# Substitutions in a minibinder against the cold shock-like protein CspD

Target, CspD from Gammaproteobacteria: METGTVKWFNNAKGFGFICPENGGEDIFAHYSCIQMEGYRTLKAGQKVNFSINTGPKGNHANLIIPIESSTLNHTSAEATPQE

Starting minibinder, 94 residues: SVSAAVVLRAIIQIKHVYLSVRKRARPSDRELQRNLRVLTKLMEELVDEFMKADEYVDSEKVVNIFEKYAAKLSGDARRGVLRIYSGVKVAIAQ

Predicted starting complex, target first:
């Protein structure tokens, strides 16, 4: 498992790109690989854990799991009206 | 046929062209706004072919998609896509 930040995600088309924390090229991400309940989507700036699927189609993201750290700081006014 | 990995790299490169155009595109700039829509459609069609494929994508389909959308682009967007397409054509020939 690696850590990265969502660079761009097209919610209407269900694909986007993750910038790996350890550097390297952007990694393609498809909504079908997102591990979350409900509608599977990501947003720019969101941190994720993911695995890299290495194979004949090239490197792309798999088992994408959202992490709450940086996006929680960004959305604190939305989720918790007090405390 | 052309490897799916080459198509994936092309999709990533087109995303960079899209982001470059978006930085410059004022809402009133009809031409740049049209370029953004065309770049989006180009990426969507290449993604569709990539997702359908196993190891290889039909190179005729990839060529047709690039030529269709490059003809609809202008300025730096067209130049960027044509450069990407040239790299894909080299990969097809190998």
């Amino acid at each position: 498992m690696e850590t990265g930040t969502v660079k761009w995600f097209n919610n209407a088309k269900g694909f986007g790109f993750i910038c790996p924390e350890n550097g390297g090229e952007d990694i393609f991400a498809h909504y079908s690989c997102i591990q979350m309940e409900g509608y599977r989507t990501l947003k720019a700036g969101q941190k994720v854990n993911f695995s890299i699927n290495t194979g004949p189609k090239g490197n792309h993201a798999n088992l994408i799991i959202p992490i709450e750290s940086s996006t929680l700081n960004h959305t604190s006014a939305e989720a918790t009206p007090q405390e | 046929s052309v490897s799916a990995a080459v198509v994936l790299r092309a999709i990533i490169q087109i995303k960079h062209v899209y982001l470059s155009v978006r930085k410059r595109a004022r809402p009133s700039d009809r031409e740049l706004q049209r370029n953004l829509r065309v770049l989006t459609k180009l990426m969507e069609e290449l993604v569709d072919e990539f997702m359908k494929a196993d190891e290889y994508v039909d190179s005729e389909k990839v060529v047709n998609i690039f030529e269709k959308y490059a003809a609809k682009l202008s300025g730096d967007a067209r130049r960027g896509v044509l450069r990407i397409y040239s790299g894909v054509k080299v990969a097809i020939a190998q």

The site is a β-sheet face of CspD with exposed aromatic side chains: Trp8, Phe15, Phe17, Phe28 and His30. Around them lie the target's charged Lys7, Lys13, Glu25 and Asp26, and a loop carrying Pro56, Lys57 and Gly58. The binder covers this surface with helix 1, helix 2 and the loop that follows helix 2.

All structures and binding effects described here are computed, and none has been tested by experiment. Each design is compared with its parent, the best design up to that point.

## p.Ala53Gln

Binder Ala53, in the loop after helix 2, hydrogen-bonds through its backbone to target Lys57. With glutamine here, predicted affinity is about the same, and the starting design remains the parent. The hydrogen bond persists, as is reasonable for a contact that does not use the side chain.

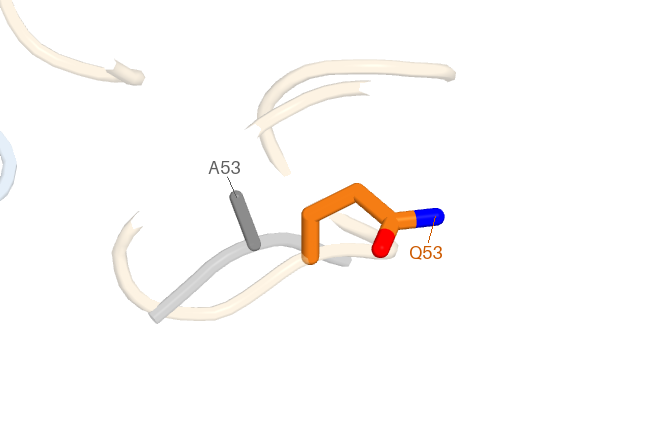
Close-up of p.Ala53Gln, with the old side chain gray and the new one orange; target residues, blue in close-ups, are too distant to be drawn here. The close-ups each come from a single predicted structure, whose polar contacts are dashed; the text counts only contacts that most of the models share.

## p.Ala5Lys

Near the start of helix 1, binder Ala5 rests against target Lys57. Replacing it with lysine leaves computed binding essentially unchanged, and the substitution is not kept. The longer side chain reaches target Pro56 and Gly58 as well as Lys57, but the wider contact brings no evident benefit.

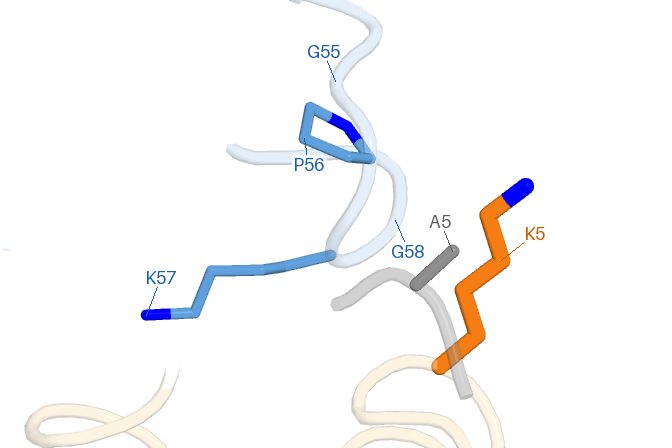
Binder p.Ala5Lys with target Gly55, Pro56, Lys57 and Gly58.

## p.Ala5Ile

The same binder alanine, beside target Lys57, now becomes a branched, hydrophobic isoleucine. This is expected neither to help nor to hurt, so Ala5 stays. Like lysine, isoleucine spreads across target Pro56, Lys57 and Gly58. Similar results from such different side chains suggest a tolerant position where extra contact is worth little.

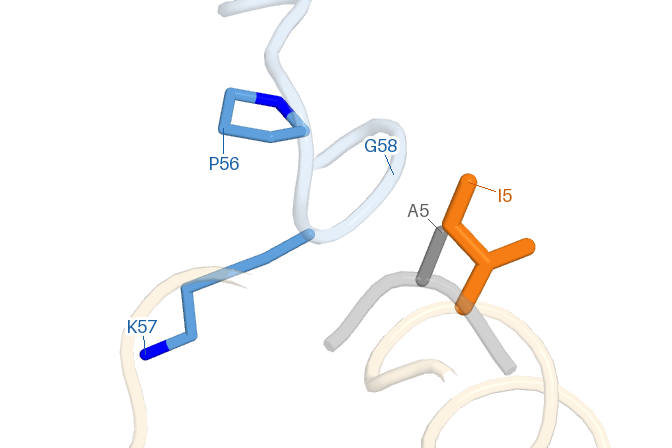
Binder p.Ala5Ile beside target Pro56, Lys57 and Gly58.

## p.Met43Val

Binder Met43, in helix 2, only grazes target Trp8 and Phe15. Predicted affinity holds level with valine, and the parent is retained. Valine settles against target Phe15, so one modest hydrophobic contact probably stands in for another.

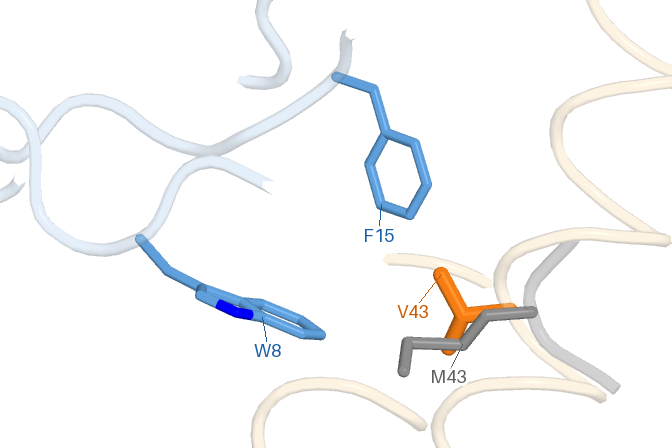
Binder p.Met43Val with target Trp8 and Phe15.

## p.Lys15Val

Binder Lys15, in helix 1, has mixed surroundings: it lies against target Phe17 and forms a salt bridge with Asp26, but sits near the like charge of target Lys7. Changing it to valine makes little difference to computed binding, and lysine stays.

Valine touches target Trp8 and Phe17, and binder Tyr18 gains contact with that same tryptophan. The new packing and the relief of repulsion may roughly offset the lost salt bridge.

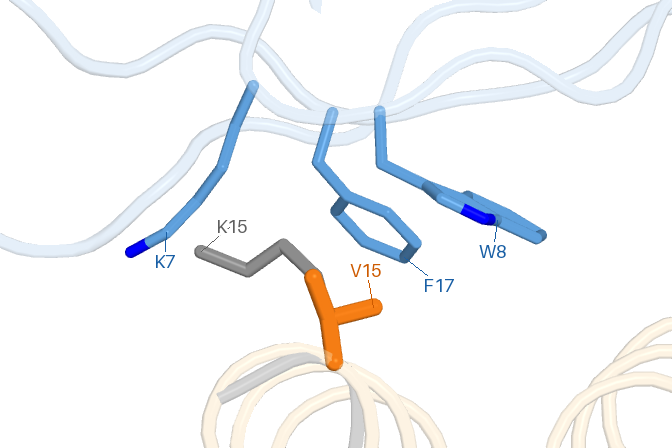
Binder p.Lys15Val with target Lys7, Trp8 and Phe17, the old binder superimposed on the new pose.

## p.Ala5Thr/p.Leu8Ser

Two helix 1 residues become small and polar: Ala5, next to target Lys57, and Leu8, which lies on target Phe28 and Gly58. Predicted affinity falls, and the pair is dropped.

The model cannot place this binder reliably, so its contacts are unknown. Loss of the leucine's hydrophobic cover over target Phe28 is a plausible cause, given the tolerance of binder position 5, but neither substitution is tested alone.

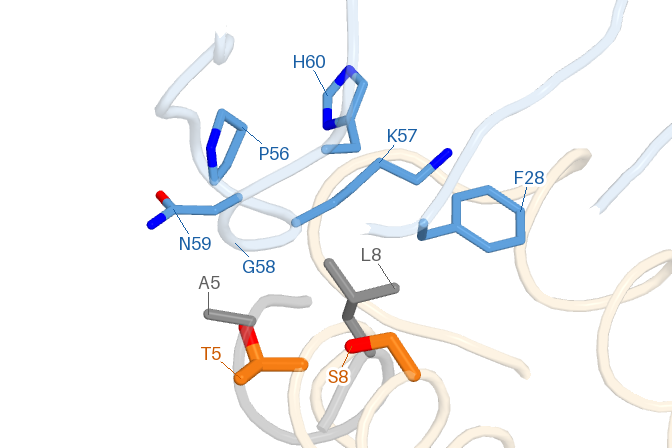
Binder p.Ala5Thr/p.Leu8Ser with target Phe28, Pro56, Lys57, Gly58, Asn59 and His60.

## p.Ala4Ile

Binder Ala4, like its neighbor in helix 1, touches target Lys57. Isoleucine at this position is expected to hurt and is not adopted. No dependable bound arrangement emerges. Position 4 may have less room than position 5, so that a branched side chain crowds the target loop, though there are no contacts to confirm this.

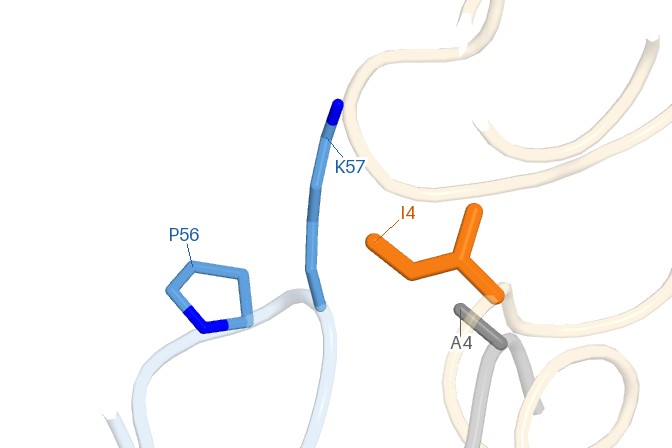
Binder p.Ala4Ile near target Pro56 and Lys57.

## p.Ala4Val/p.Phe50Gln

This design alters two binder residues that meet target Lys57. Ala4 rests against it, while Phe50, in helix 2, contacts both it and target Phe28 and makes a backbone hydrogen bond to the lysine. Computed binding goes down sharply, and the parent stands.

The binding mode is uncertain. Valine could crowd position 4, as proposed for isoleucine, and glutamine removes an aromatic surface from position 50. Their shares of the loss cannot be separated.

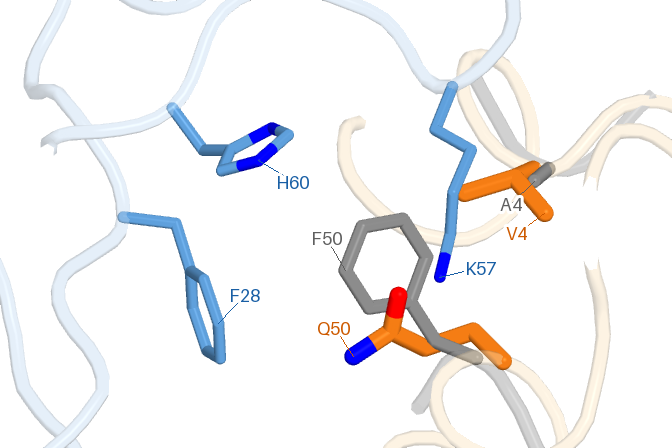
Binder p.Ala4Val/p.Phe50Gln, overlaid on the parent's pose, with target Phe28, Lys57 and His60.

## p.Ala53Trp

Binder Ala53, whose backbone bonds to target Lys57, is exchanged for a bulky tryptophan. There is no appreciable shift in predicted affinity, and alanine is retained. As with glutamine, the backbone bond survives and no new contact appears, which suggests that the side chain points away from CspD.

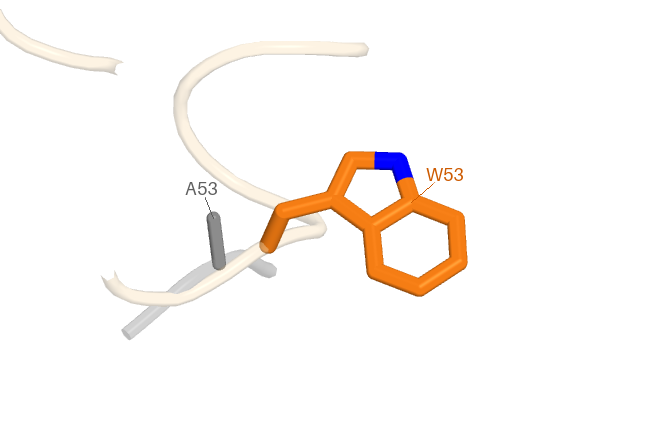
Binder p.Ala53Trp, with no target residue near enough to be drawn.

## p.Ile12Thr/p.His16Arg

In helix 1, binder Ile12 sits against target Phe17, and binder His16, a turn further along, just brushes target Asp26. With threonine and arginine in their places, predicted affinity rises. This design becomes the parent.

Threonine keeps the contact with target Phe17, while arginine finds no consistent partner. A positive charge near the target's Glu25 and Asp26 could be favorable at a distance, but the contacts do not explain the gain, and it belongs to the pair.

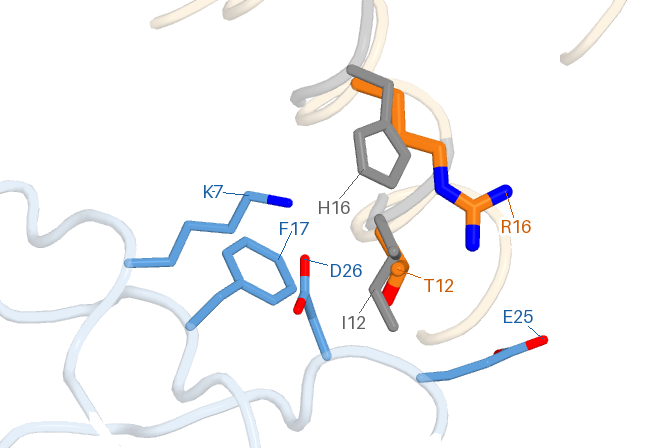
Binder p.Ile12Thr/p.His16Arg with target Lys7, Phe17, Glu25 and Asp26.

## p.Ala5Val/p.Leu19Tyr

These substitutions lie far apart on helix 1, where Ala5 touches target Lys57 and Leu19 touches target Lys7. Together they are expected to hurt, and neither is carried forward.

Valine still meets target Lys57. Tyrosine lies against target Lys7 and hydrogen-bonds to its backbone. Elsewhere, binder Lys15 gains packing against target Asp26, but binder Met43 loses contact with target Phe15. The binder may shift to accommodate the larger residues, gaining polar contacts at the expense of cover over the aromatic face.

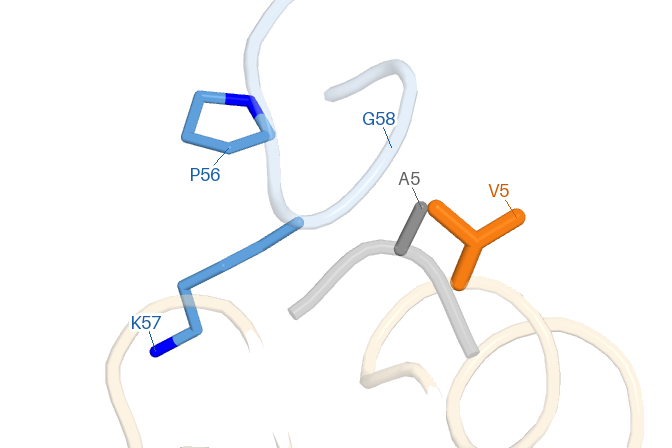
The p.Ala5Val substitution of this design, with target Pro56, Lys57 and Gly58.

## p.Asp48Tyr/p.Met51His

On helix 2 of the parent, Asp48 forms a salt bridge with target Lys13, and Met51 leans on target His30. Substituting tyrosine and histidine causes a large fall in predicted affinity, so both original residues stay.

The modeled complex is too uncertain to show new contacts. Tyrosine cannot supply the charge for the salt bridge, and histidine is more polar and less pliable than methionine. Either change, or both, could be responsible.

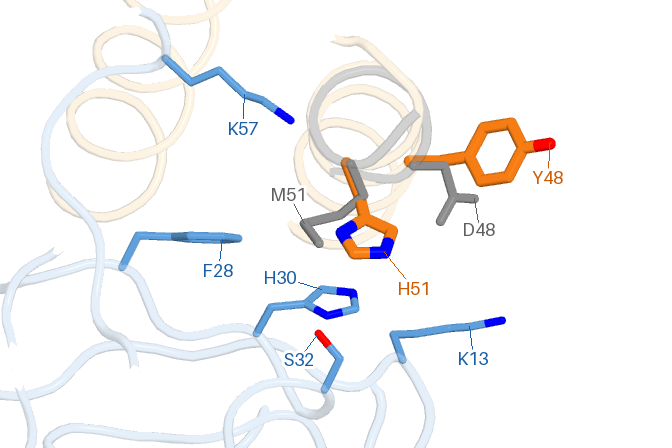
Binder p.Asp48Tyr/p.Met51His with target Lys13, Phe28, His30, Ser32 and Lys57.

## p.Lys15Phe

In the current parent, binder Lys15 contacts target Trp8 and Phe17 and pairs with Asp26, still close to the positive charge of target Lys7. With phenylalanine here, computed binding goes up markedly, and the design becomes the new parent.

The ring nestles against target Lys7, Trp8 and Phe17. It gives up the salt bridge, but removes the repulsion and offers a broad nonpolar face to the target's aromatic rings and the lysine's hydrocarbon stem. Because valine also removes the charge and is neutral in the starting design, the ring's fit probably matters more than charge removal alone.

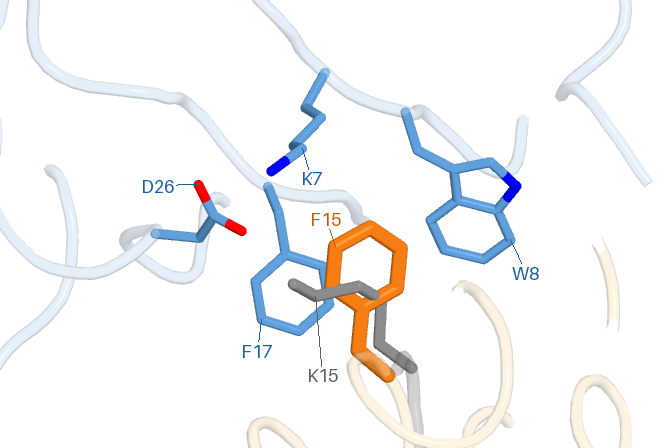
Binder p.Lys15Phe among target Lys7, Trp8, Phe17 and Asp26.

## p.Phe15Val

The binder's new Phe15, in contact with target Lys7, Trp8 and Phe17, is replaced by valine. Predicted affinity falls steeply, and phenylalanine is kept.

Valine reaches target Trp8 and Phe17 but not Lys7. Added contacts from binder Ile11 to target Phe17 and from binder Met51 to target Phe28 do not compensate. This direct comparison supports the inference that position 15 needs the size or flat shape of a ring as well as hydrophobicity.

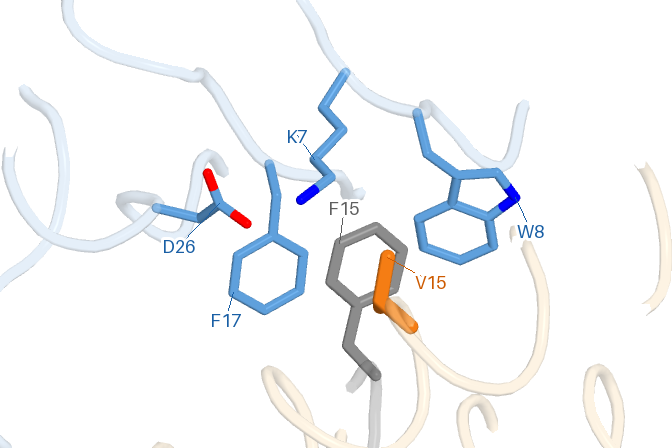
Binder p.Phe15Val with target Lys7, Trp8, Phe17 and Asp26.

## p.Ile11Trp

Binder Ile11, in helix 1, makes only glancing contact with target Phe17 and Phe28. Tryptophan here is expected to hurt severely, and the parent is unchanged.

The indole does contact target Phe15, Phe17 and Phe28, and binder Met51 also gains contact with target Phe28, so the contacts alone do not explain the loss. A ring this large in the middle of the interface may be strained, or may disturb the seating of its neighbors.

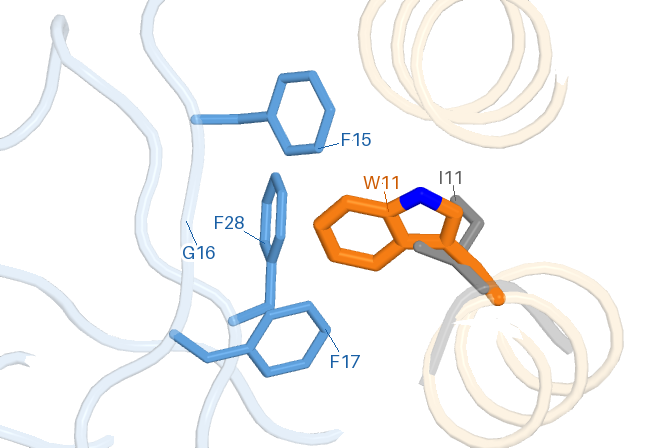
Binder p.Ile11Trp with target Phe15, Gly16, Phe17 and Phe28.

## p.Arg22Lys

Late in helix 1, binder Arg22 touches Glu83, the target's last residue. Computed binding stays about level with lysine, and arginine remains. Lysine keeps the charge but has no lasting contact with CspD, suggesting that this link to the target's tail contributes little.

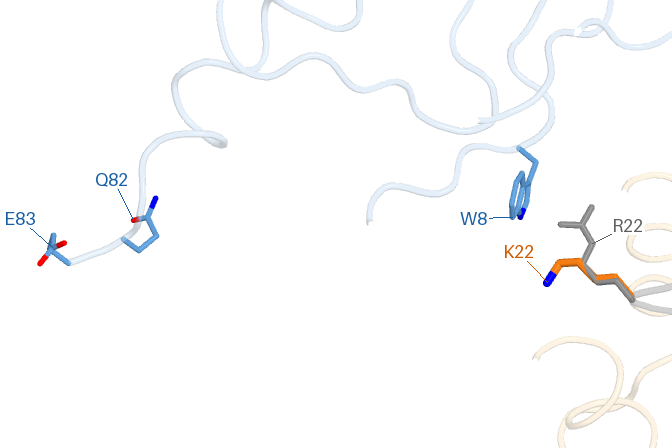
Binder p.Arg22Lys with target Trp8, Gln82 and Glu83.

## p.Phe50Tyr

Binder Phe50 lies against target Phe28 and Lys57, with a hydrogen bond from its own backbone to the lysine. Tyrosine adds a hydroxyl to the ring. Predicted affinity rises, and this design takes over as parent.

Tyrosine preserves the packing and hydrogen bond with target Lys57 and adds a bond to that residue's backbone, though it no longer rests on target Phe28. Elsewhere, binder Arg16 now forms a salt bridge with target Glu25. The hydroxyl probably secures the target loop more firmly, and the distant salt bridge may also contribute.

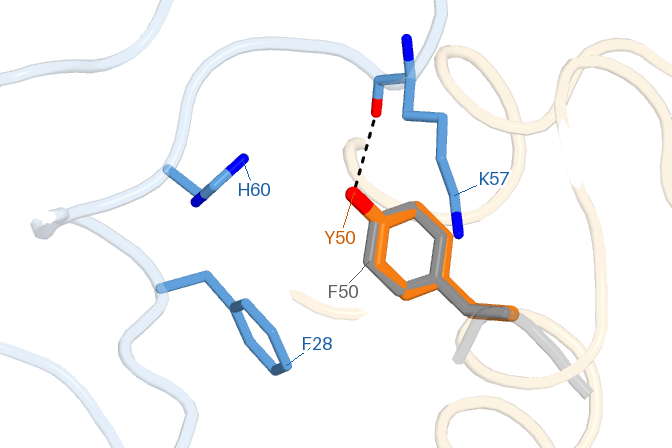
Binder p.Phe50Tyr with target Phe28, Lys57 and His60.

## p.Glu55Gly

Binder Glu55, in the loop after helix 2, rests on target Pro56. Removing its side chain has no clear effect on computed binding, and the parent is kept. Glycine makes no persistent contact with the target, so the packing against the proline appears dispensable.

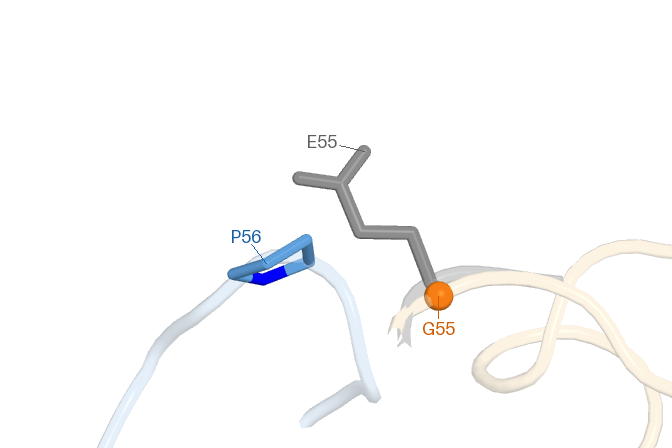
Binder p.Glu55Gly beside target Pro56.

## The resulting design: p.Ile12Thr/p.Lys15Phe/p.His16Arg/p.Phe50Tyr

The best design overall carries these four substitutions. Its predicted affinity is far above that of the starting design, and its interface is modeled with confidence.

Final sequence: SVSAAVVLRAITQIFRVYLSVRKRARPSDRELQRNLRVLTKLMEELVDEYMKADEYVDSEKVVNIFEKYAAKLSGDARRGVLRIYSGVKVAIAQ

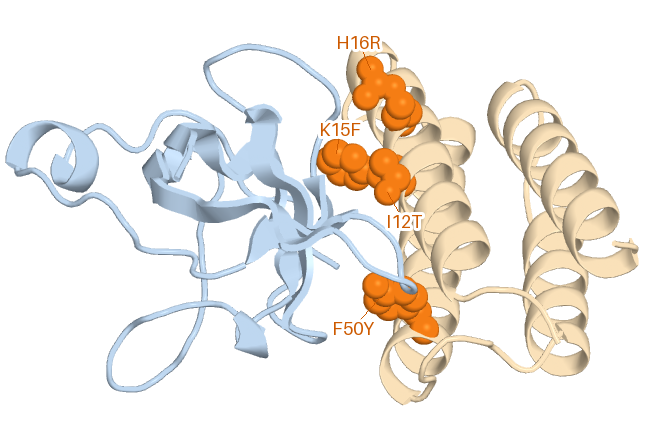
The whole final complex, with the target pale blue, the binder pale orange and the side chains that differ from the start shown as orange spheres.

## What CspD wants from a binder

The predictions favor well-fitted nonpolar cover over the target's aromatic face, with polar contacts around its rim. The clearest preference is for phenylalanine at binder position 15, against target Lys7, Trp8 and Phe17. At binder position 50 they favor tyrosine, which can both lie along target Lys57 and bond to its backbone. Binder Thr12 and Arg16 are favored as a pair, facing target Phe17 and Glu25 respectively.

Binder Leu8, Met43, Val47 and Met51 supply further hydrophobic cover, while binder Asp48 pairs with target Lys13. The case for keeping positions 8, 48 and 51 rests on double substitutions. Binder Val47 is never varied, nor are Tyr18 and Glu44, which hydrogen-bond to target Trp8 and Asn10 respectively. Binder positions 5, 22, 43, 53 and 55 accept the single substitutions tried without predicted gain.

On the binder, the predictions argue against branched bulk at position 4, tryptophan at position 11, and lysine or valine at position 15. Added contact does not by itself raise predicted affinity: an aromatic ring is strongly favored at position 15, yet a larger one a helical turn away is strongly disfavored.